Designing a nanobody against a bacterial DUF1579 domain-containing protein

The target is a bacterial DUF1579 domain-containing protein: MTGDVMGKPVVYDMLAGPTLAGAFTEIHMIDAKQPPEYEARVFIGYDDESDSIIAHWMDSFGARYSIPHGTGTLTADTIRFVVPYADGPFRDTLIYDEKGGAWQFVIEASQGDGSWKHFARYSVQPTDGRR

The starting nanobody, numbered sequentially, is: QVQLVESGGGSVQAGGSLRLSCAASGKTLYISYFGWFRQAPGKEREGVAALNDFYDKTYYADSVKGRFTVSLDNAKNTVYLQMNSLKPEDTALYYCAAARFGLGAKLTPESWDYWGQGTQVTVSA

A model of the two together, with the target as the first chain:
């Protein structure tokens, strides 16, 4: 698994799959280096009543970064949500390629004028992607 | 983890200058804030100068504006504090700090994740 954060290359082990009795999809990211220097678990759920994606980002920087949660939308092959951080909103886009069986995860930061600045990009494999 | 190592502290007479350096290593990839804080004996730790590298913004305490400059050398992962026109009230233990994007850290010590051990700056009258 390869990608970048602010243009700097990263190599993560990234796995995605259902969790909590299927109520959420979890994306588990862990730095491939030993010892790992970053780990995150992102929980993505869909709420039928509001027709909304709700996302929780938990990482090794600590619990205080796990709020606020993200909200967004699901379309046929795309999950998109916005986390309204105090420094400015981040927009997360997860696009599933059914033919390739892999997801692209793109993270962008609001610039305040309606435009978005690149923050990160990853390719994400299903939980059993080693088979 | 991020490791922060300060250098450049010392003693100087009032009106003098010092330049502090802080080398960052480890998981710096998600770090967007670098900054300098200080603590004098009997006082709380206070923000001195900070920058957000992702948005190219800098922040200064009112007491140091025009005298201190914070900068970052991205190639070396090293943040600097240039301190000019030093006063005895600038005497303190100076800490380098770093934080992830997200909390609006600026000059608020409680919003910073990683801290150096500190370097002493002493300004004689």
């Amino acid at each position: 698994m390869t990608g970048d954060v602010m243009g700097k290359p990263v190599v993560y082990d990234m796995l995605a799959g259902p969790t909590l009795a299927g109520a959420f999809t979890e994306i588990h990211m862990i730095d491939a280096k030993q010892p790992p220097e970053y780990e995150a678990r992102v929980f993505i759920g869909y709420d039928d009543e509001s027709d909304s994606i709700i996302a929780h980002w938990m990482d090794s920087f600590g619990a205080r970064y796990s709020i606020p949660h993200g909200t967004g939308t699901l379309t046929a092959d795309t999950i998109r949500f916005v986390v309204p951080y105090a420094d400015g909103p981040f927009r997360d886009t997860l696009i599933y390629d059914e033919k390739g069986g892999a997801w692209q995860f793109v993270i962008e930061a609001s610039q305040g004028d309606g435009s978005w600045k690149h923050f990160a990009r990853y390719s994400v494999q299903p939980t059993d992607g080693r088979r | 983890q991020v490791q922060l190592v300060e250098s450049g502290g010392g003693s100087v007479q009032a009106g003098g200058s010092l330049r502090l350096s802080c080398a960052a290593s480890g998981k710096t990839l998600y770090i967007s804030y670098f900054g300098w804080f200080r603590q004098a004996p009997g006082k709380e730790r206070e923000g001195v100068a900070a920058l957000n590298d992702f948005y190219d913004k800098t922040y200064y305490a009112d007491s140091v504006k025009g005298r201190f400059t914070v900068s970052l050398d991205n190639a070396k992962n090293t943040v600097y504090l240039q301190m000019n026109s030093l006063k005895p009230e600038d005497t303190a233990l100076y800490y380098c700090a770093a934080a992830r994007f997200g909390l609006g850290a600026k000059l608020t010590p409680e919003s910073w994740d990683y801290w150096g051990q500190g370097t002493q700056v002493t300004v004689s009258a």

All structures and binding effects here are model predictions, not experimental findings.

Problem. With L29F+S111G, would you expect a stronger or weaker binder?

Solution. Much weaker, by prediction. In CDR1, Leu29 rests against the target's Val5, Lys8 and Val10, while Ser111 in CDR3 hardly reaches the target. Phenylalanine adds bulk and glycine adds flexibility, but the variant cannot be placed reliably, so the cause stays open.

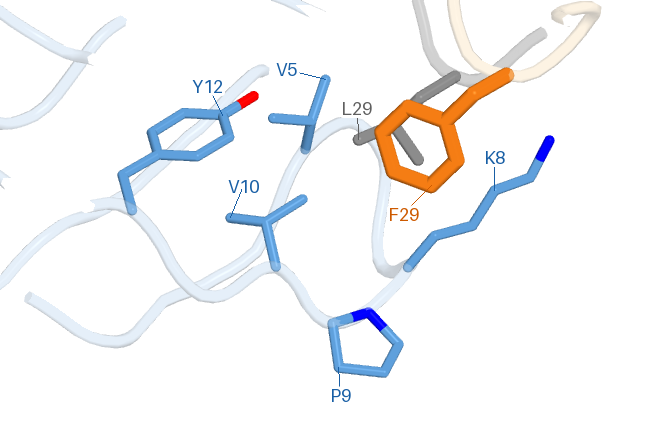
L29F near target Val5, Lys8 and Val10, with the old side chain gray, the new one orange and target residues blue. Only one of the repeated predictions is pictured each time, with dashes for its possible hydrogen bonds; the text goes by what most predictions agree on, which may be fewer bonds.

Problem. A colleague expects I31M+R100E+G102Q+Y114F to bind more poorly than the running best. Do you agree?

Solution. Yes, predicted binding is far poorer, with no dependable structure. Binder Ile31, Arg100 and Tyr114 all lie against target Phe61, and Gly102 hydrogen-bonds to target Ala86 and Asp87. Arg100 also forms a salt bridge with target Asp59, which glutamate might repel.

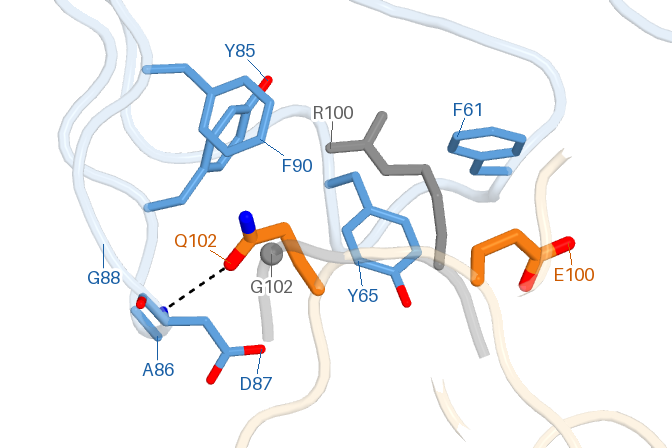
G102Q and R100E near target Phe61, Tyr65 and Asp87.

Problem. How does F101L+L103Y affect the favourability of binding?

Solution. It is predicted to fall. In CDR3, Phe101 meets the target's Tyr85 and Phe90, and Leu103 its Arg64 and Tyr65. Trading aromatic and aliphatic shapes may spoil the fit, though the new arrangement is uncertain.

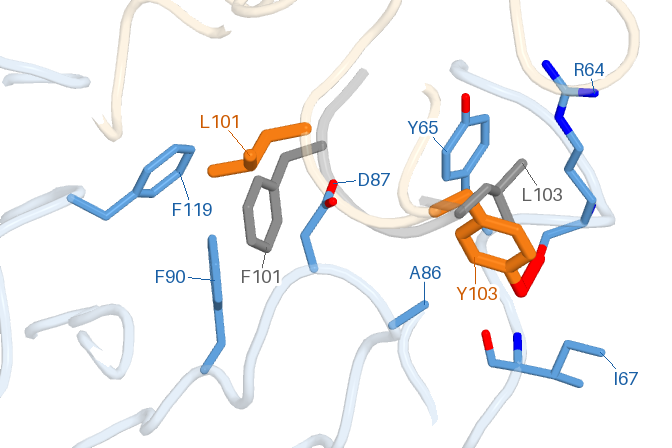
L103Y and F101L near target Arg64, Tyr65 and Phe90.

Problem. Would R100W+E110D strengthen or weaken binding?

Solution. The model has it weakening greatly and finds no trustworthy placement. Tryptophan may be too bulky where Arg100 lies against target Phe61 and Tyr65. Glu110 bonds to target Arg64 through its backbone, which aspartate could also do.

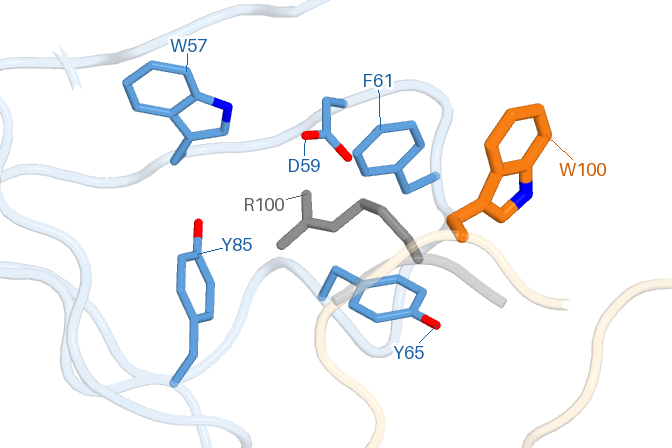
R100W near target Asp59, Phe61 and Tyr65.

Problem. Is Y55L+A105E a poorer binder than the running best?

Solution. Yes, far poorer in the prediction. Tyr55 in CDR2 covers target Ala109 and hydrogen-bonds to the backbone of target Ser110. Leucine lacks its ring, and Glu105 could bring negative charge near target Asp87. Without a reliable structure, both explanations are guesses.

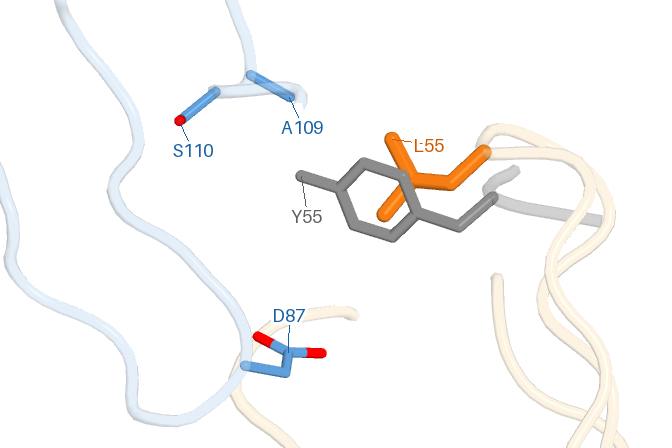
Y55L near target Ala109 and Ser110.

Problem. What does Y30S+G102S+S111H+Y114F do to the favourability of binding?

Solution. The computed favourability drops sharply. Binder Tyr30 touches the target's Val5, Tyr38 and Phe61 and hydrogen-bonds to its Tyr12 and Tyr122. Serine offers much less surface, but three CDR3 changes accompany it, and the unresolved complex cannot tell us which matters.

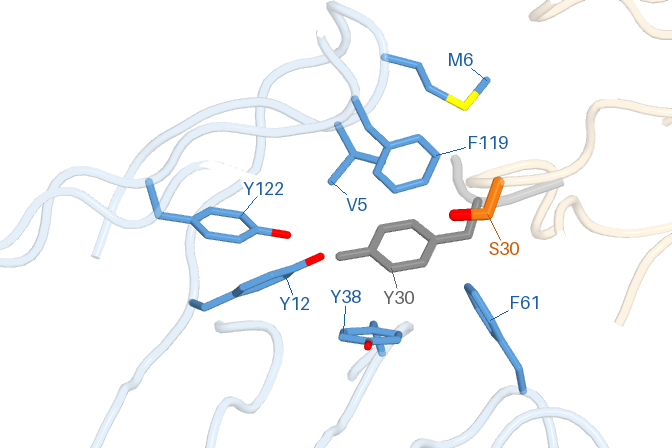
Y30S near target Tyr12, Tyr38 and Phe61.

Problem. Would you call G102K+S111E stronger or weaker?

Solution. Much weaker, as modelled. The pair adds a positive charge where the binder's backbone meets target Ala86 and Asp87, and a negative one near target Arg64. That sounds complementary, yet no convincing complex emerges, and the old contacts do not explain why.

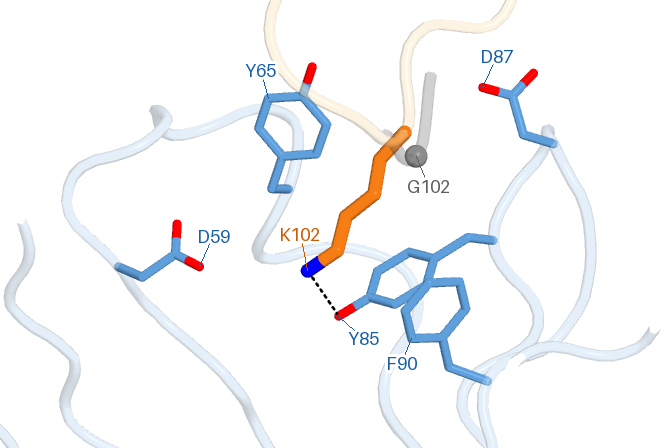
G102K near target Asp59, Tyr85 and Asp87.

Problem. My colleague suspects that G102F+Y114V binds more poorly. What is your opinion?

Solution. The prediction agrees, by a wide margin. Valine removes the binder ring lying against target Phe61, while a rigid ring at 102 might disturb the backbone bonds to target Ala86 and Asp87. The variant's position is too uncertain to check.

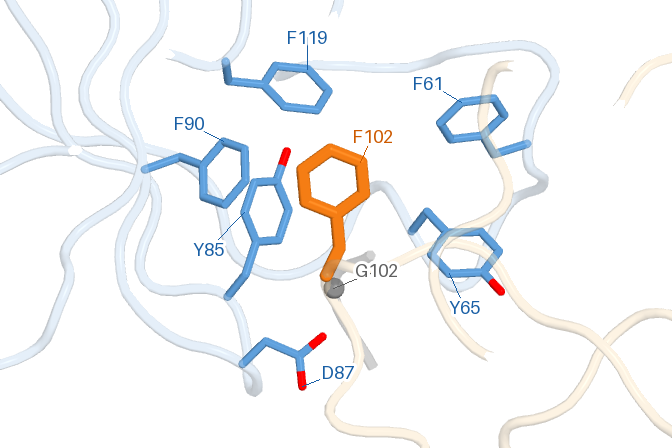
G102F near target Tyr85, Asp87 and Phe90.

Problem. How does K27Y+Y33K+F54W+R100M affect binding?

Solution. Predicted binding becomes far less favourable, again without a settled structure. Lys27 touches target Glu37, Tyr33 hydrogen-bonds to target Asp87, and Phe54 nestles among the target's Met6, Ala109, Lys117 and Phe119. Tryptophan might crowd that site, but these contacts and Arg100's are all altered together.

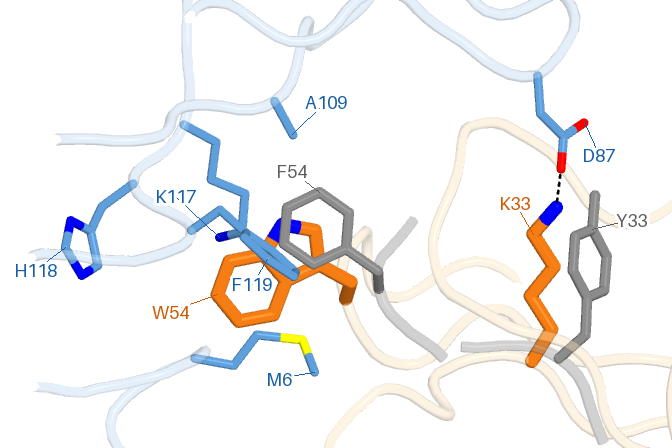
F54W and Y33K near target Met6, Asp87 and Phe119.

Problem. Would R100Y+F101I give a stronger or weaker binder?

Solution. Stronger, by prediction, and it becomes the running best. Tyr100 keeps the contacts with target Phe61 and Tyr65 but gives up the salt bridge to Asp59 and the hydrogen bond to Tyr85. Ile101 leaves target Tyr85, keeps Phe90 and adds Asp87 and Phe119. Better nonpolar fit may outweigh the lost bonds, though neither change is tested alone.

In CDR1, Lys27 gains a hydrogen bond to the backbone of target Pro36, Leu29 loses target Val5 and Val10, and Tyr30 loses its bond to target Tyr122.

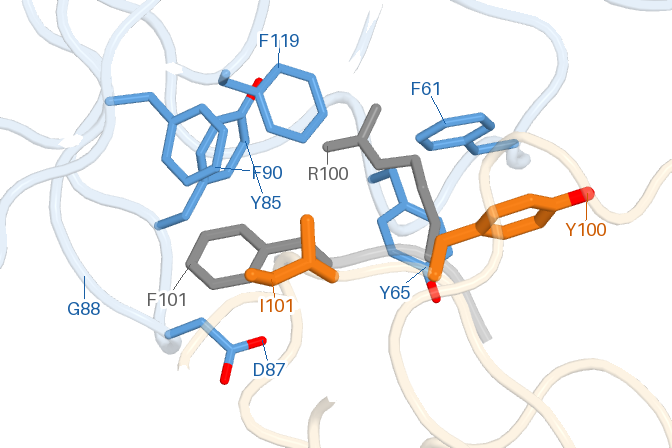
F101I and R100Y near target Phe61, Tyr65, Phe90 and Phe119.

Problem. Is it true that Y30G+Y55F binds more poorly than the running best?

Solution. No, predicted binding is comparable, and the step is not kept. Gly30 sheds tyrosine's packing and its hydrogen bond to target Tyr12. Phe55 trades the bond to target Ser110 for contact with Ala109. Leu29 regains target Val5, and Phe54's backbone bonds to target Lys117, so gains may offset losses.

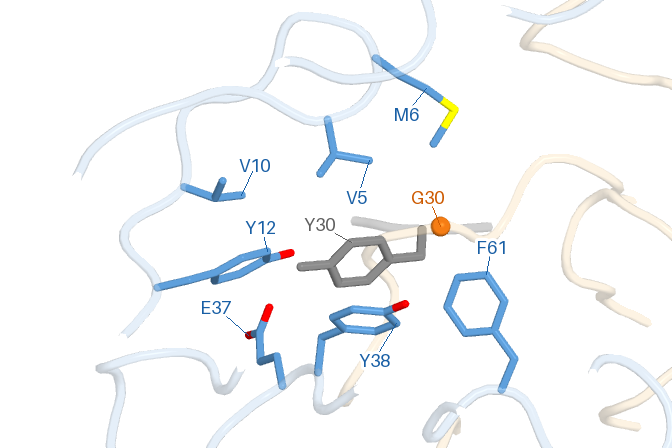
Y30G near target Tyr12, Tyr38 and Phe61.

Problem. How is the favourability of binding affected by K27H+L29P+A105Y+S111A?

Solution. It goes down in the model. His27 still touches target Glu37 but loses the bond to Pro36. Pro29 keeps leucine's contact with target Lys8, and positions 105 and 111 remain peripheral. The contacts explain little, although proline may constrain CDR1.

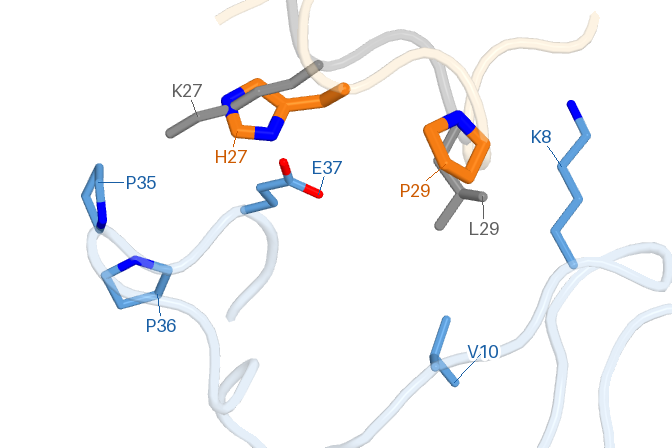
L29P and K27H near target Lys8, Pro36 and Glu37.

Problem. With Y30P+E110R, is the binder stronger or weaker?

Solution. It is predicted to be much weaker. Pro30 keeps target Val5 and Phe61 and adds Phe119, but loses Tyr38 and the bond to Tyr12. Lys27 also releases target Pro36. Since the step with Gly30 holds its ground, the missing tyrosine seems an incomplete explanation. Proline's stiffness may matter, as may Arg110's positive charge near target Arg64, although their backbone-mediated bond survives.

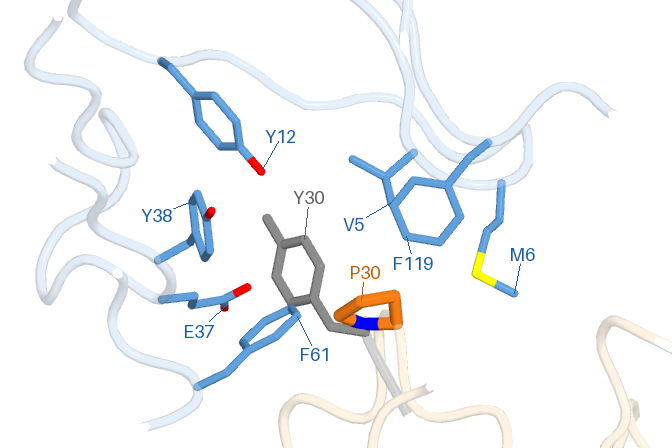
Y30P near target Val5, Tyr12 and Phe61.

Problem. My colleague expects K27S+Y55F to bind more poorly. Do you?

Solution. No, modelled binding is stronger, and both changes carry forward. Ser27 keeps target Glu37 without bonding to Pro36, Phe55 lies against target Ala109 without bonding to Ser110, and Leu29 recovers target Val5 and Val10. Packing seems to matter more here than either hydrogen bond. Phe55 also appears in the comparable step with Gly30, so its own contribution remains unclear.

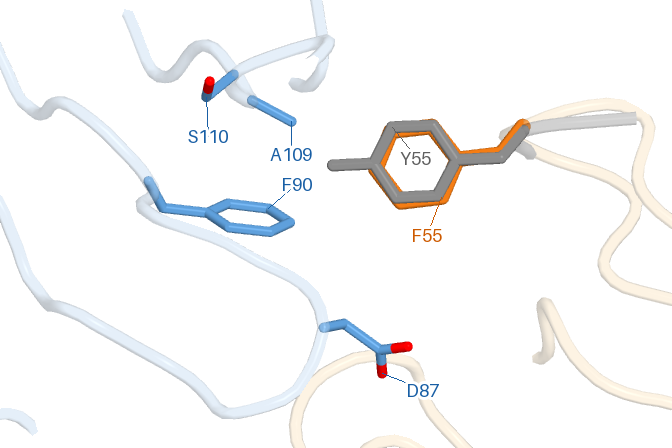
Y55F near target Ala109 and Ser110.

Problem. What happens to the favourability of binding with Y30H+S32V+G102R+S111K?

Solution. It is predicted to rise, giving a new running best. Arg102 keeps glycine's backbone bonds to target Ala86 and Asp87, lies against target Phe61, Tyr65 and Tyr85, and hydrogen-bonds to Tyr65's backbone. It also restores the salt bridge to target Asp59 that Arg100 once supplied. Its long reach and flat, charged tip plausibly suit an acid among aromatic rings.

His30 retains target Tyr12, Tyr38 and Phe61 but loses Val5 and Glu37. Val32 gains packing against target Met6, Lys111 stays peripheral, and Leu29 loses target Val10. The four changes share the credit.

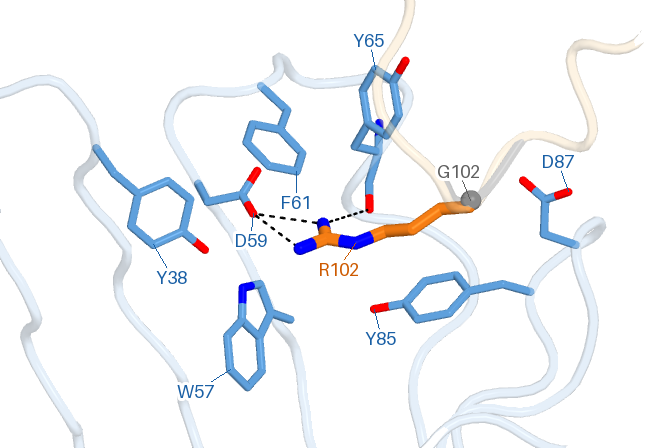
G102R near target Asp59, Phe61, Tyr65 and Tyr85.

The overall best carries K27S+Y30H+S32V+Y55F+R100Y+F101I+G102R+S111K and is predicted to bind far better than the start, with a confidently modelled interface.

Its sequence is: QVQLVESGGGSVQAGGSLRLSCAASGSTLHIVYFGWFRQAPGKEREGVAALNDFFDKTYYADSVKGRFTVSLDNAKNTVYLQMNSLKPEDTALYYCAAAYIRLGAKLTPEKWDYWGQGTQVTVSA

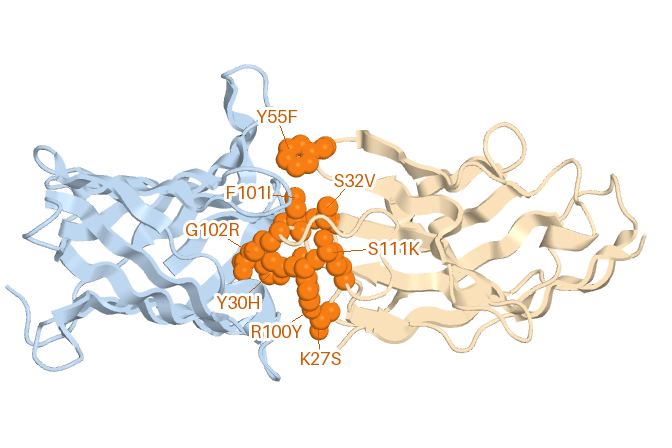
The final complex, with the target pale blue, the binder pale orange and side chains that differ from the start as orange spheres.

The predictions favour a CDR3 that covers the target's aromatic residues and pairs with its charges. Tyr100 lies against target Phe61 and Tyr65, branched Ile101 against Phe90 and Phe119, and Leu103 against Arg64 and Tyr65. Arg102 pairs with target Asp59, and Asp113 with target Arg64. Binder Tyr33 and the backbone at 102 to 104 hydrogen-bond to target Asp87.

Around this core, they favour phenylalanines at 54 and 55 over target Ala109, a small nonpolar residue at 32 against target Met6, and a hydrogen-bonding ring at 30 facing target Tyr12. Poorer predictions accompany proline at 29 or 30, tryptophan at 54 or 100, glutamate or methionine at 100, and glutamine, serine, lysine or phenylalanine at 102. Each comes with other changes, so treat these as cautions.